Designing a minibinder against a bacterial pyridoxamine 5'-phosphate oxidase N-terminal domain protein

The target is a bacterial protein annotated as containing a pyridoxamine 5'-phosphate oxidase N-terminal domain, and the sequence used may be just one domain of it. The binding site combines helices, strands and the loops between them. Every structure and outcome here comes from computer prediction, and none from an experiment.

Target sequence: MSETVKKCLETEGKTSMLATSDKSGKVNVAMFGSLMLVDDSSVLVMLGDNRSFSNLKENPQAACIITLPGKGGMATQGCRLYMKVRTIQEEGEKFKEVKEKIRAKIGGGADMLMHLVMFDIVEARPILDLGQGI

Starting binder, 89 residues: MSREERELREAFGRLTAYARILLAAAPDLGKNGEIIRRVVAEAFDDLARILRGEEPPTLRRFLRAVQKYERRFRFLLDNGVTDPPPRRR

This is the structural model for those sequences.
Amino acid sequence: MSETVKKCLETEGKTSMLATSDKSGKVNVAMFGSLMLVDDSSVLVMLGDNRSFSNLKENPQAACIITLPGKGGMATQGCRLYMKVRTIQEEGEKFKEVKEKIRAKIGGGADMLMHLVMFDIVEARPILDLGQGI
Amino acid sequence: MSREERELREAFGRLTAYARILLAAAPDLGKNGEIIRRVVAEAFDDLARILRGEEPPTLRRFLRAVQKYERRFRFLLDNGVTDPPPRRR
């Protein structure tokens, strides 16, 4: 995993947007603040009962764009991740651990988070992608 | 206006804008709407408590609390609590 991707996932104040689609290919894009690095090849997110989760049950493919705070426009720092659902957990030790980490940051709003989705990272790309590496 | 006063105005403006959006959506969100109302109410209770604390709060302490709750309300919006446009039937 590149240092840029690791920085994107670990930086406080990052903005993350998750793209999903249903089985017919109808797309959805939404912002998510709970995207977390798991290891060199995987990330996770906690989701409520929403359109993004409904899509992921039908189609395990996802993409996200992550932007970092700072200069915008052509100076924007960030990355793009292409991902595929590996597992979904709704209880258990890992689920509780992640939910409590999020609760420590956001308080009672964590009560809306019902699904821990683990993704495999299929490909990572630069946020301004001219064909160069990341 | 001092830097801290400007920061407070901006953070409080965003806090109240997020609260308005969340509370407008809450009636349509069932259990999540109840959670939203509670989270918003608790934030304003805490802000009021800070203002009534035994040691008079500084502008900076109040600013930091406002920024905390601004971030917490933004998280609710960012994590799809208020669904994107309704799914097709």
């Amino acid at each position: 995993m590149s240092e840029t991707v690791k920085k994107c996932l670990e930086t406080e104040g990052k903005t993350s947007m998750l793209a999903t689609s249903d089985k017919s290919g109808k797309v959805n894009v939404a912002m998510f603040g709970s995207l977390m690095l798991v290891d060199d090849s995987s990330v996770l997110v906690m989701l409520g009962d929403n359109r993004s989760f409904s899509n992921l049950k039908e189609n395990p493919q996802a993409a996200c764009i992550i932007t970092l705070p700072g200069k915008g426009g052509m100076a924007t720092q960030g990355c793009r991740l292409y991902m595929k659902v590996r597992t979904i957990q709704e209880e258990g030790e890992k689920f509780k651990e992640v939910k409590e980490k999020i609760r420590a940051k956001i308080g009672g709003g964590a009560d809306m988070l019902m699904h821990l989705v683990m993704f495999d990272i299929v490909e990572a790309r630069p946020i301004l992608d001219l064909g160069q590496g990341i | 206006m001092s830097r801290e006063e400007r920061e407070l105005r901006e953070a409080f403006g965003r806090l109240t804008a997020y609260a308005r959006i969340l509370l407008a959506a809450a009636p349509d969100l069932g259990k999540n709407g109840e959670i939203i109302r509670r989270v918003v109410a608790e934030a304003f209770d805490d802000l009021a408590r800070i203002l009534r604390g035994e040691e008079p709060p500084t502008l900076r302490r109040f600013l930091r609390a406002v920024q905390k709750y601004e971030r917490r309300f933004r998280f609710l919006l960012d994590n799809g609590v208020t669904d994107p446009p309704p799914r097709r039937r």

At the outset, the binder's second and third helices lie against target Ile106, Gly108, Gly109, Asp111 and Met112. The end of the third helix meets target Met31 to Gly33, and the loop after it passes target Asn50 and Arg51. Each round makes one replacement in the reference, meaning the best binder so far.

Round 1. Does R72Q favour or disfavour binding to the target?

Prediction: It does neither. In the binder's third helix, Gln72 rests against target Ile106 just as Arg72 does, which suggests that this contact needs no positive charge. The starting design remains the reference.

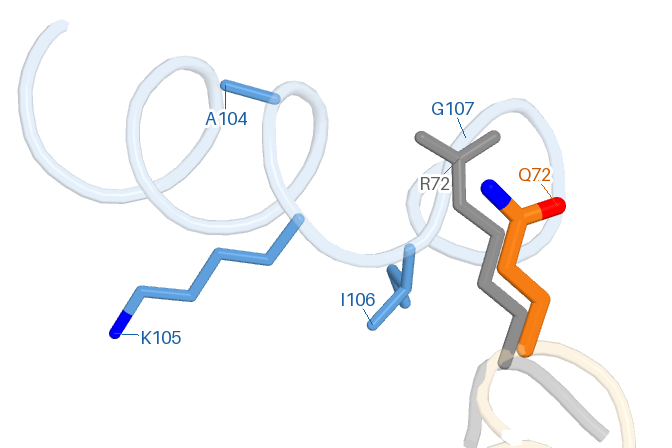
R72Q beside target Ala104 to Gly107, with the old side chain gray, the new one orange and target residues blue. In every panel, a dashed line is a polar contact in that particular model; the description keeps to bonds found in a majority of the models.

Round 2. If you tried F75Y in the binder, what outcome would you anticipate?

Prediction: Essentially no change. Binder Phe75, in the third helix, lies on target Gly33, Ile102 and Ile106. Tyrosine leaves the glycine but keeps both isoleucines, so either ring seems to suit this nonpolar patch. Phe75 stays.

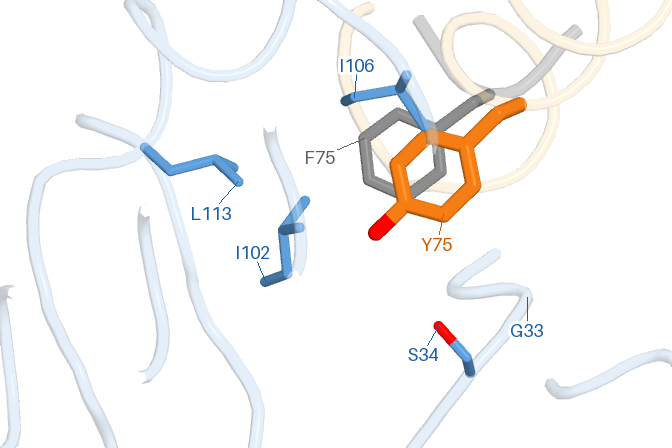
F75Y with target Gly33, Ile102, Ile106 and Leu113.

Round 3. Should the P84R variant be considered a downgrade from the reference?

Prediction: No, it is a lateral move. Pro84, in the binder's loop, only grazes target Arg51, and arginine only grazes Asn50 and Arg51. Neighbouring binder residues gain contacts with target Asn50, but the new side chain finds no real partner. Pro84 is retained.

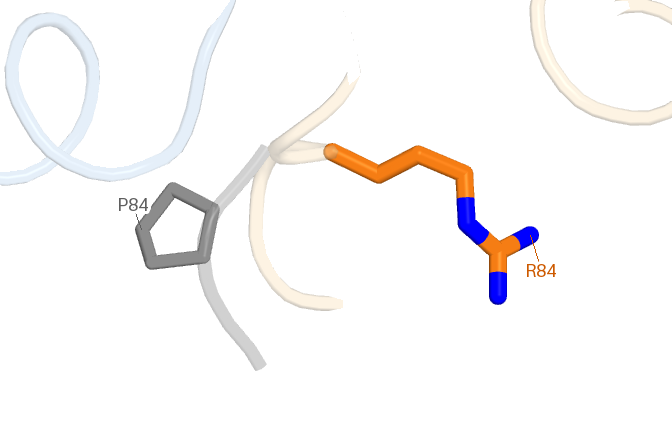
P84R, with the old binder laid onto the new pose and no target residue near enough to draw.

Round 4. Does I35F weaken binding?

Prediction: Yes, it does. Ile35, in the binder's second helix, sits against target Asp111 and Met112. With phenylalanine the complex cannot be placed reliably, so the new contacts are unknown, though the ring may be too bulky. The replacement is dropped.

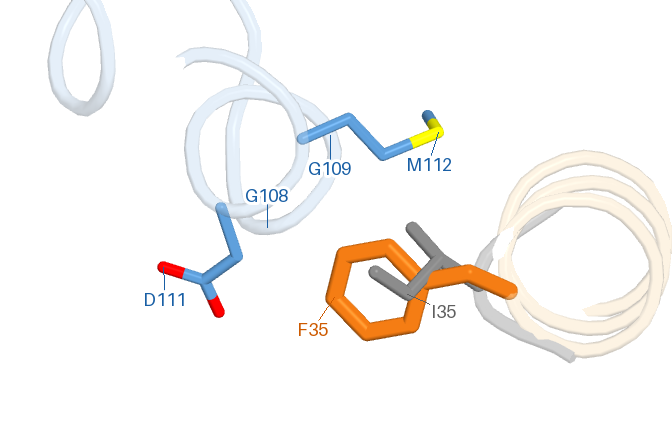
I35F with target Gly108, Gly109, Asp111 and Met112.

Round 5. If we introduced L76K, should we expect the binder to improve?

Prediction: No, expect a decline. Leu76, in the binder's third helix, covers target Gly109 and Met112. The lysine variant has no trustworthy binding geometry, plausibly because it brings a charge onto a nonpolar surface. Leu76 stays.

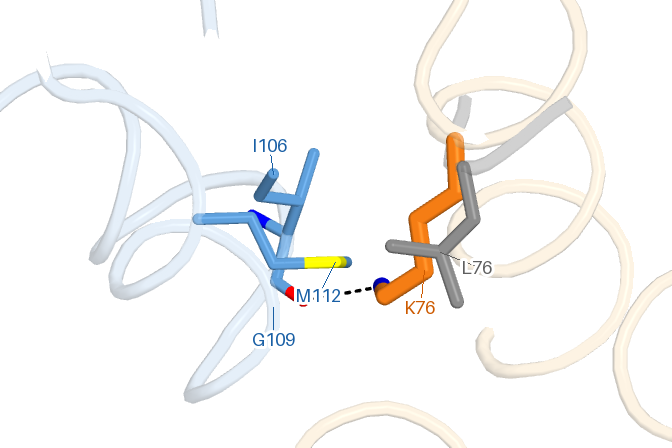
L76K with target Ile106, Gly109 and Met112.

Round 6. Does P85Y help or hinder binding?

Prediction: It does neither. Binder Pro85, in the loop, just brushes target Arg51, whereas tyrosine spreads over Asp49, Asn50 and Ser54. Covering this polar surface with a ring apparently earns little, and the reference is unchanged.

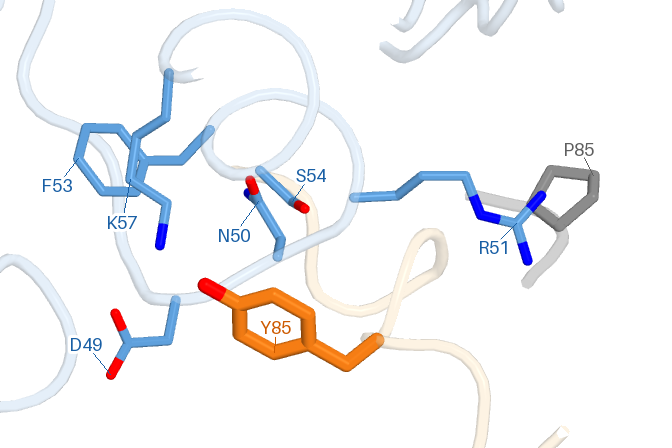
P85Y, with the old binder laid onto the new pose, near target Asp49, Asn50, Arg51 and Ser54.

Round 7. What would you anticipate from D78F?

Prediction: Essentially no change. Binder Asp78, late in the third helix, touches target Met31 and forms a backbone hydrogen bond with target Phe32. Phenylalanine keeps both and extends the backbone bonding to Gly33. Such bonds need no particular side chain, which may explain the tolerance. Asp78 is retained.

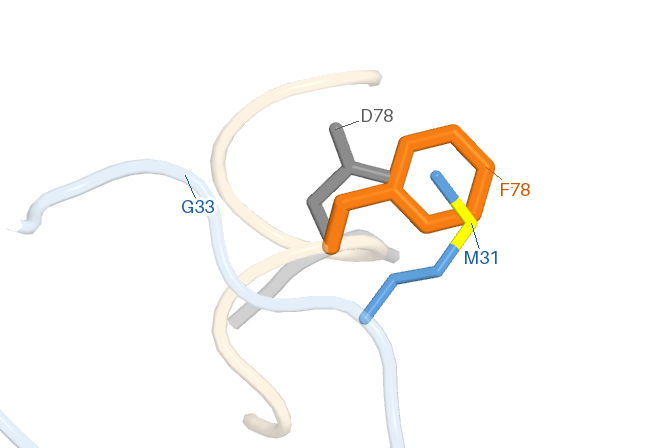
D78F with target Met31 and Gly33.

Round 8. Is the N79Y variant a downgrade?

Prediction: No, it is about level with the reference. Asn79, near the end of the binder's third helix, touches target Phe32 and hydrogen-bonds to the backbone of Gly33. Tyrosine trades that bond for packing against target Gly33, Ile102, Ile106 and Leu113, seemingly an even exchange. It is not adopted.

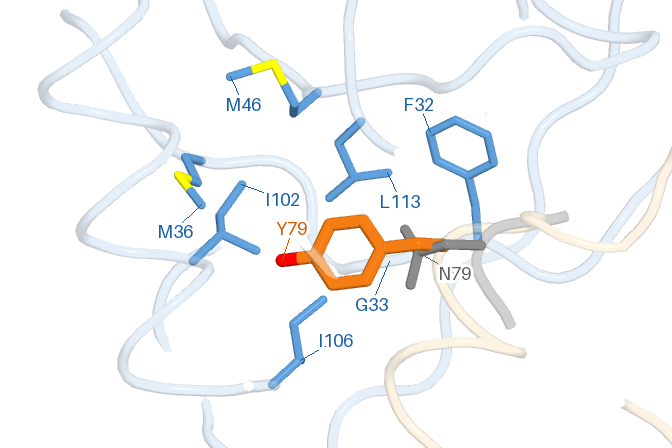
N79Y with target Phe32, Gly33, Ile102, Ile106 and Leu113.

Round 9. Does N79M weaken binding?

Prediction: No, binding looks unaffected. Binder Met79 gives up the asparagine's contacts, leans on target Leu113 and bonds through its backbone to target Asn50. Binder Asp83 also gains a salt bridge with target Arg51, yet the gains and losses appear to cancel. Asn79 stays.

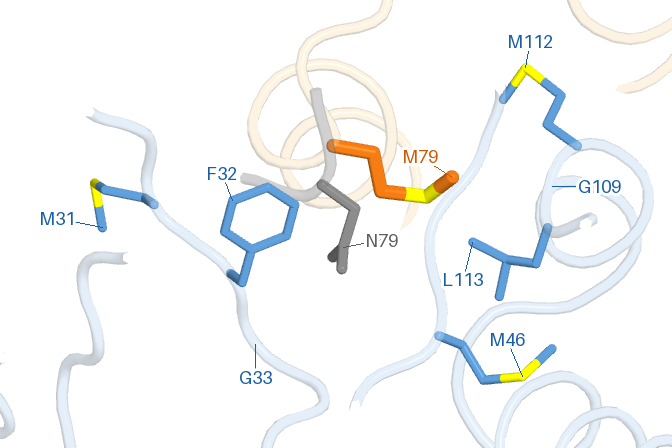
N79M with target Phe32, Gly33, Met112 and Leu113.

Round 10. Should we expect P84K to improve the binder?

Prediction: No, expect no meaningful change. Like arginine, lysine at this binder loop position merely skims target Asn50 and Arg51, probably too lightly for its charge to matter. The starting design is still the reference.

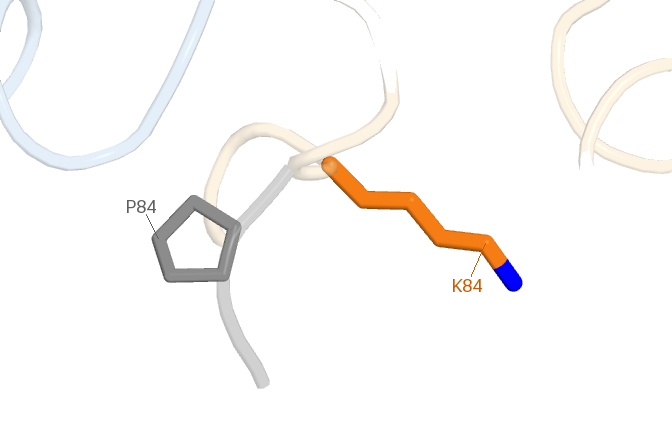
P84K, with the old binder laid onto the new pose and no target residue within drawing range.

Round 11. Does G80T favour or disfavour binding?

Prediction: It favours binding. Gly80, at the end of the binder's third helix, has no side chain and scarcely reaches target Met31 and Asn50. Threonine packs against target Met112, and the interface rearranges. Binder Asn79 loses its bond to target Gly33, while binder Asp83 gains hydrogen bonds to target Asn50 and the Arg51 backbone. The benefit may come from both the added packing and the better-seated loop. The G80T variant becomes the reference.

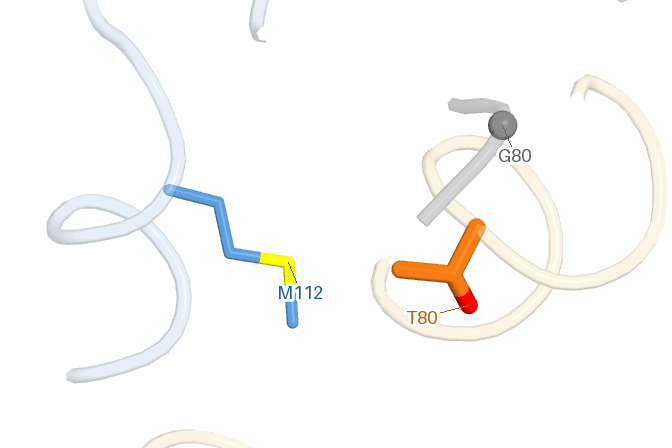
G80T, with the old binder laid onto the new pose, beside target Met112.

Round 12. If you now tried D83N, what outcome would you anticipate?

Prediction: An improvement. In the binder's loop, Asp83 hydrogen-bonds to target Asn28, Asn50 and Ser52 and pairs its backbone with that of Arg51. Asparagine keeps the Asn28, Ser52 and backbone-pairing bonds and still packs on target Ala30 and Asn50, but sheds some other contacts. The contacts alone therefore do not explain the gain. A neutral amide, which can both donate and accept hydrogen bonds, may be easier to bury here than a carboxylate. D83N joins G80T in the reference.

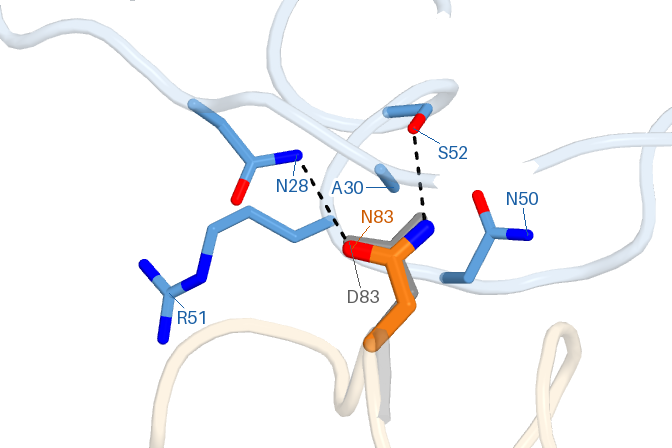
D83N with target Asn28, Ala30, Asn50, Arg51 and Ser52.

Round 13. Should I35F, made in this reference, be considered a downgrade?

Prediction: Yes, a large one. Binder Phe35 keeps the isoleucine's contacts with target Asp111 and Met112 and adds Met114. However, binder Asn32 and Ile36 come away from target Met112, and binder Phe75 from target Gly109. The ring seems to prop the surfaces apart, so Ile35 stays.

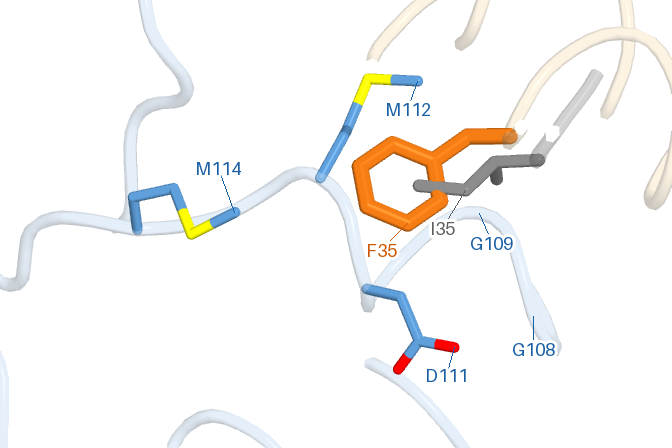
I35F with target Gly109, Asp111, Met112 and Met114.

Round 14. Does N79H weaken binding?

Prediction: Yes, it does. In the rearranged interface, binder Asn79 only brushes target Gly48, Asn50, Met112 and Leu113. Histidine brushes these and Met46 without forming a hydrogen bond, and binder Arg72 loses a bond to the backbone of target Ile106. The ring may add bulk without finding a partner. It is discarded.

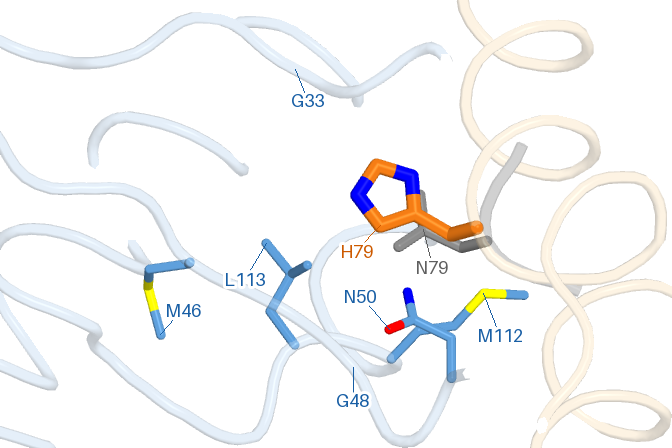
N79H with target Met46, Gly48, Asn50, Met112 and Leu113.

Round 15. If we introduced D78V, should we expect the binder to improve?

Prediction: No, expect a decline. Binder Asp78 now hardly touches target Met31, while valine packs on Met31 and Phe32. The bond from binder Arg72 to target Ile106 again disappears. These contacts give no clear reason for the result, though valine's branched side chain is a poor helix former. Asp78 stays.

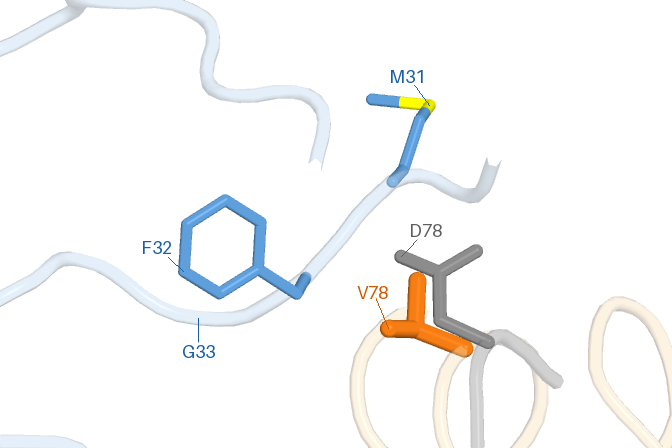
D78V with target Met31, Phe32 and Gly33.

Round 16. Does N79Q help or hinder binding?

Prediction: It does neither. One carbon longer than asparagine, binder Gln79 turns glancing contacts into hydrogen bonds with target Asn50 and the Gly48 backbone. Those bonds alone are apparently not enough, and the reference is unchanged.

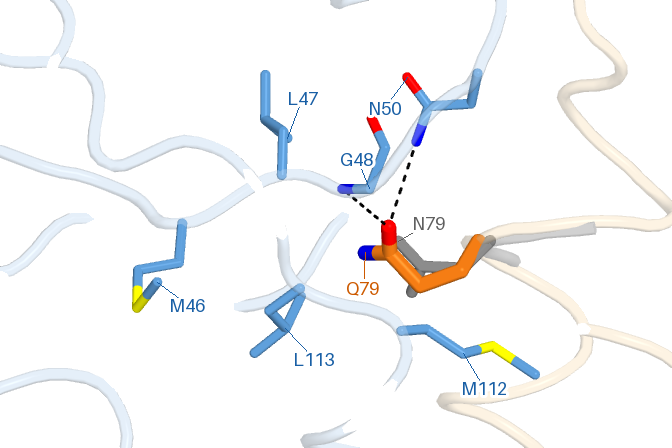
N79Q with target Gly48, Asn50, Met112 and Leu113.

Round 17. What would you anticipate from N79E?

Prediction: An improvement. Binder Glu79 reaches the same partners as glutamine, target Asn50 and the Gly48 backbone, where asparagine falls short. Since the two longer side chains are similar in shape, the charged carboxylate may be the stronger hydrogen-bond acceptor. Binder Arg72 loses its bond to target Ile106 here too, so that loss is unlikely to explain the declines in rounds 14 and 15 by itself. N79E is carried forward with G80T and D83N.

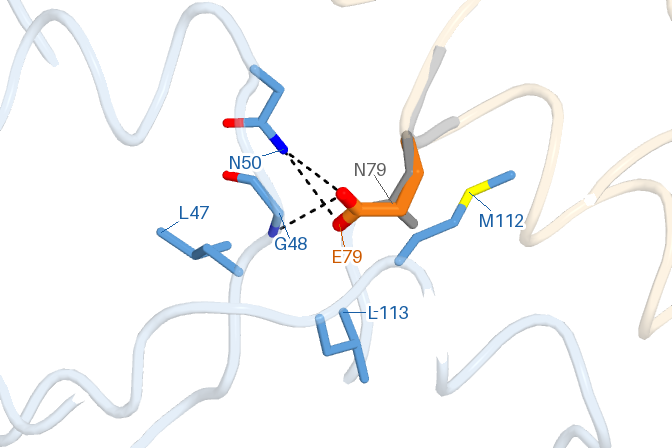
N79E with target Leu47, Gly48, Asn50, Met112 and Leu113.

Round 18. Is N83D, which restores the original residue, a downgrade?

Prediction: Yes, a downgrade. Aspartate keeps the bonds from this binder loop position to target Asn28, Arg51 and Ser52, adding packing on Arg51 and a bond to the Ser52 backbone. Binder Pro84 loses its backbone bond to target Arg51. As in round 12, the neutral amide does better despite touching less, which points to a cost for the charge. Asn83 stays.

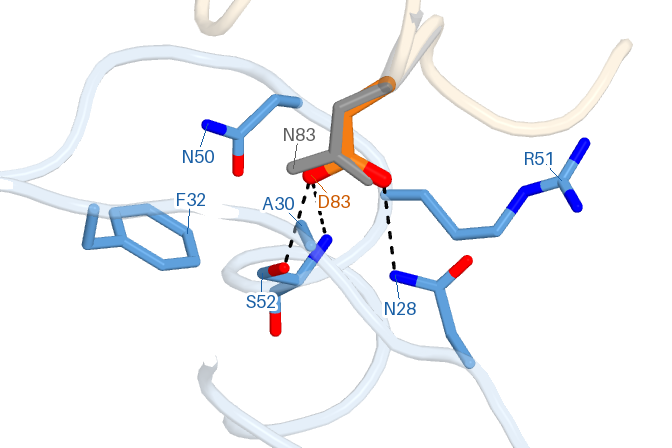
N83D with target Asn28, Ala30, Asn50, Arg51 and Ser52.

Round 19. Does N83T weaken binding?

Prediction: Yes, greatly. Binder Thr83 keeps the contact with target Ala30 and the backbone pairing with Arg51, but loses the hydrogen bonds to Asn28 and Ser52 and the packing on Asn50. Its short, branched side chain probably cannot reach the partners that asparagine and aspartate both engage. Asn83 is retained.

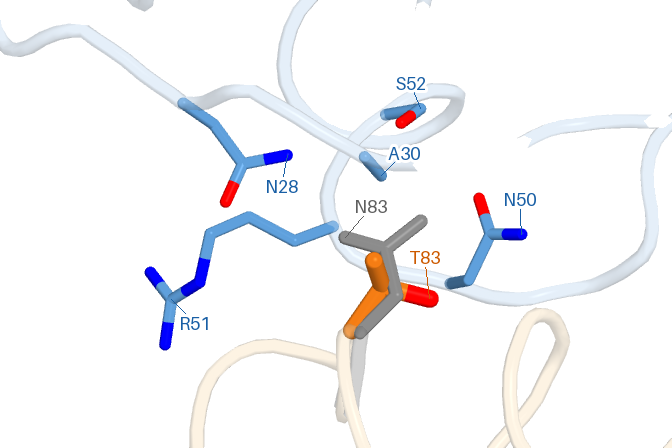
N83T with target Asn28, Ala30, Asn50, Arg51 and Ser52.

The best design overall carries N79E, G80T and D83N. It is predicted to bind far better than the starting design, and its interface is modelled with confidence.

Final binder: MSREERELREAFGRLTAYARILLAAAPDLGKNGEIIRRVVAEAFDDLARILRGEEPPTLRRFLRAVQKYERRFRFLLDETVTNPPPRRR

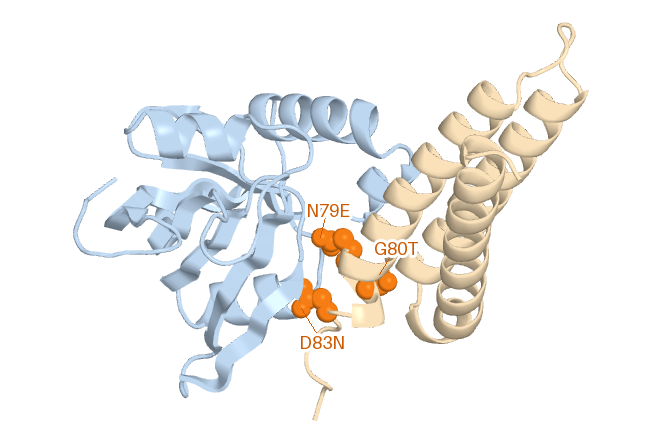
The whole final complex, with the target pale blue, the binder pale orange and the side chains that differ from the start as orange spheres.

For this target, the predictions favour a close-fitting, largely nonpolar cover over target Met112, supplied by binder Asn32, Ile35, Ile36, Leu76 and Thr80. Beside it, binder Phe75 lies on target Ile106, Gly109 and Leu113, with tyrosine tolerated in the starting design. Binder Arg38 forms a salt bridge with target Asp111, though its importance is untested.

At the polar part of the site, the predictions favour glutamate at binder position 79, reaching target Gly48 and Asn50, and a neutral amide at binder position 83, bonding to target Asn28 and Ser52 while its backbone pairs with Arg51. The replacements tried at binder positions 72, 84 and 85 make little predicted difference. The predictions argue against a bulky ring at binder position 35, lysine at 76, valine at 78, histidine at 79, and aspartate or especially threonine at 83.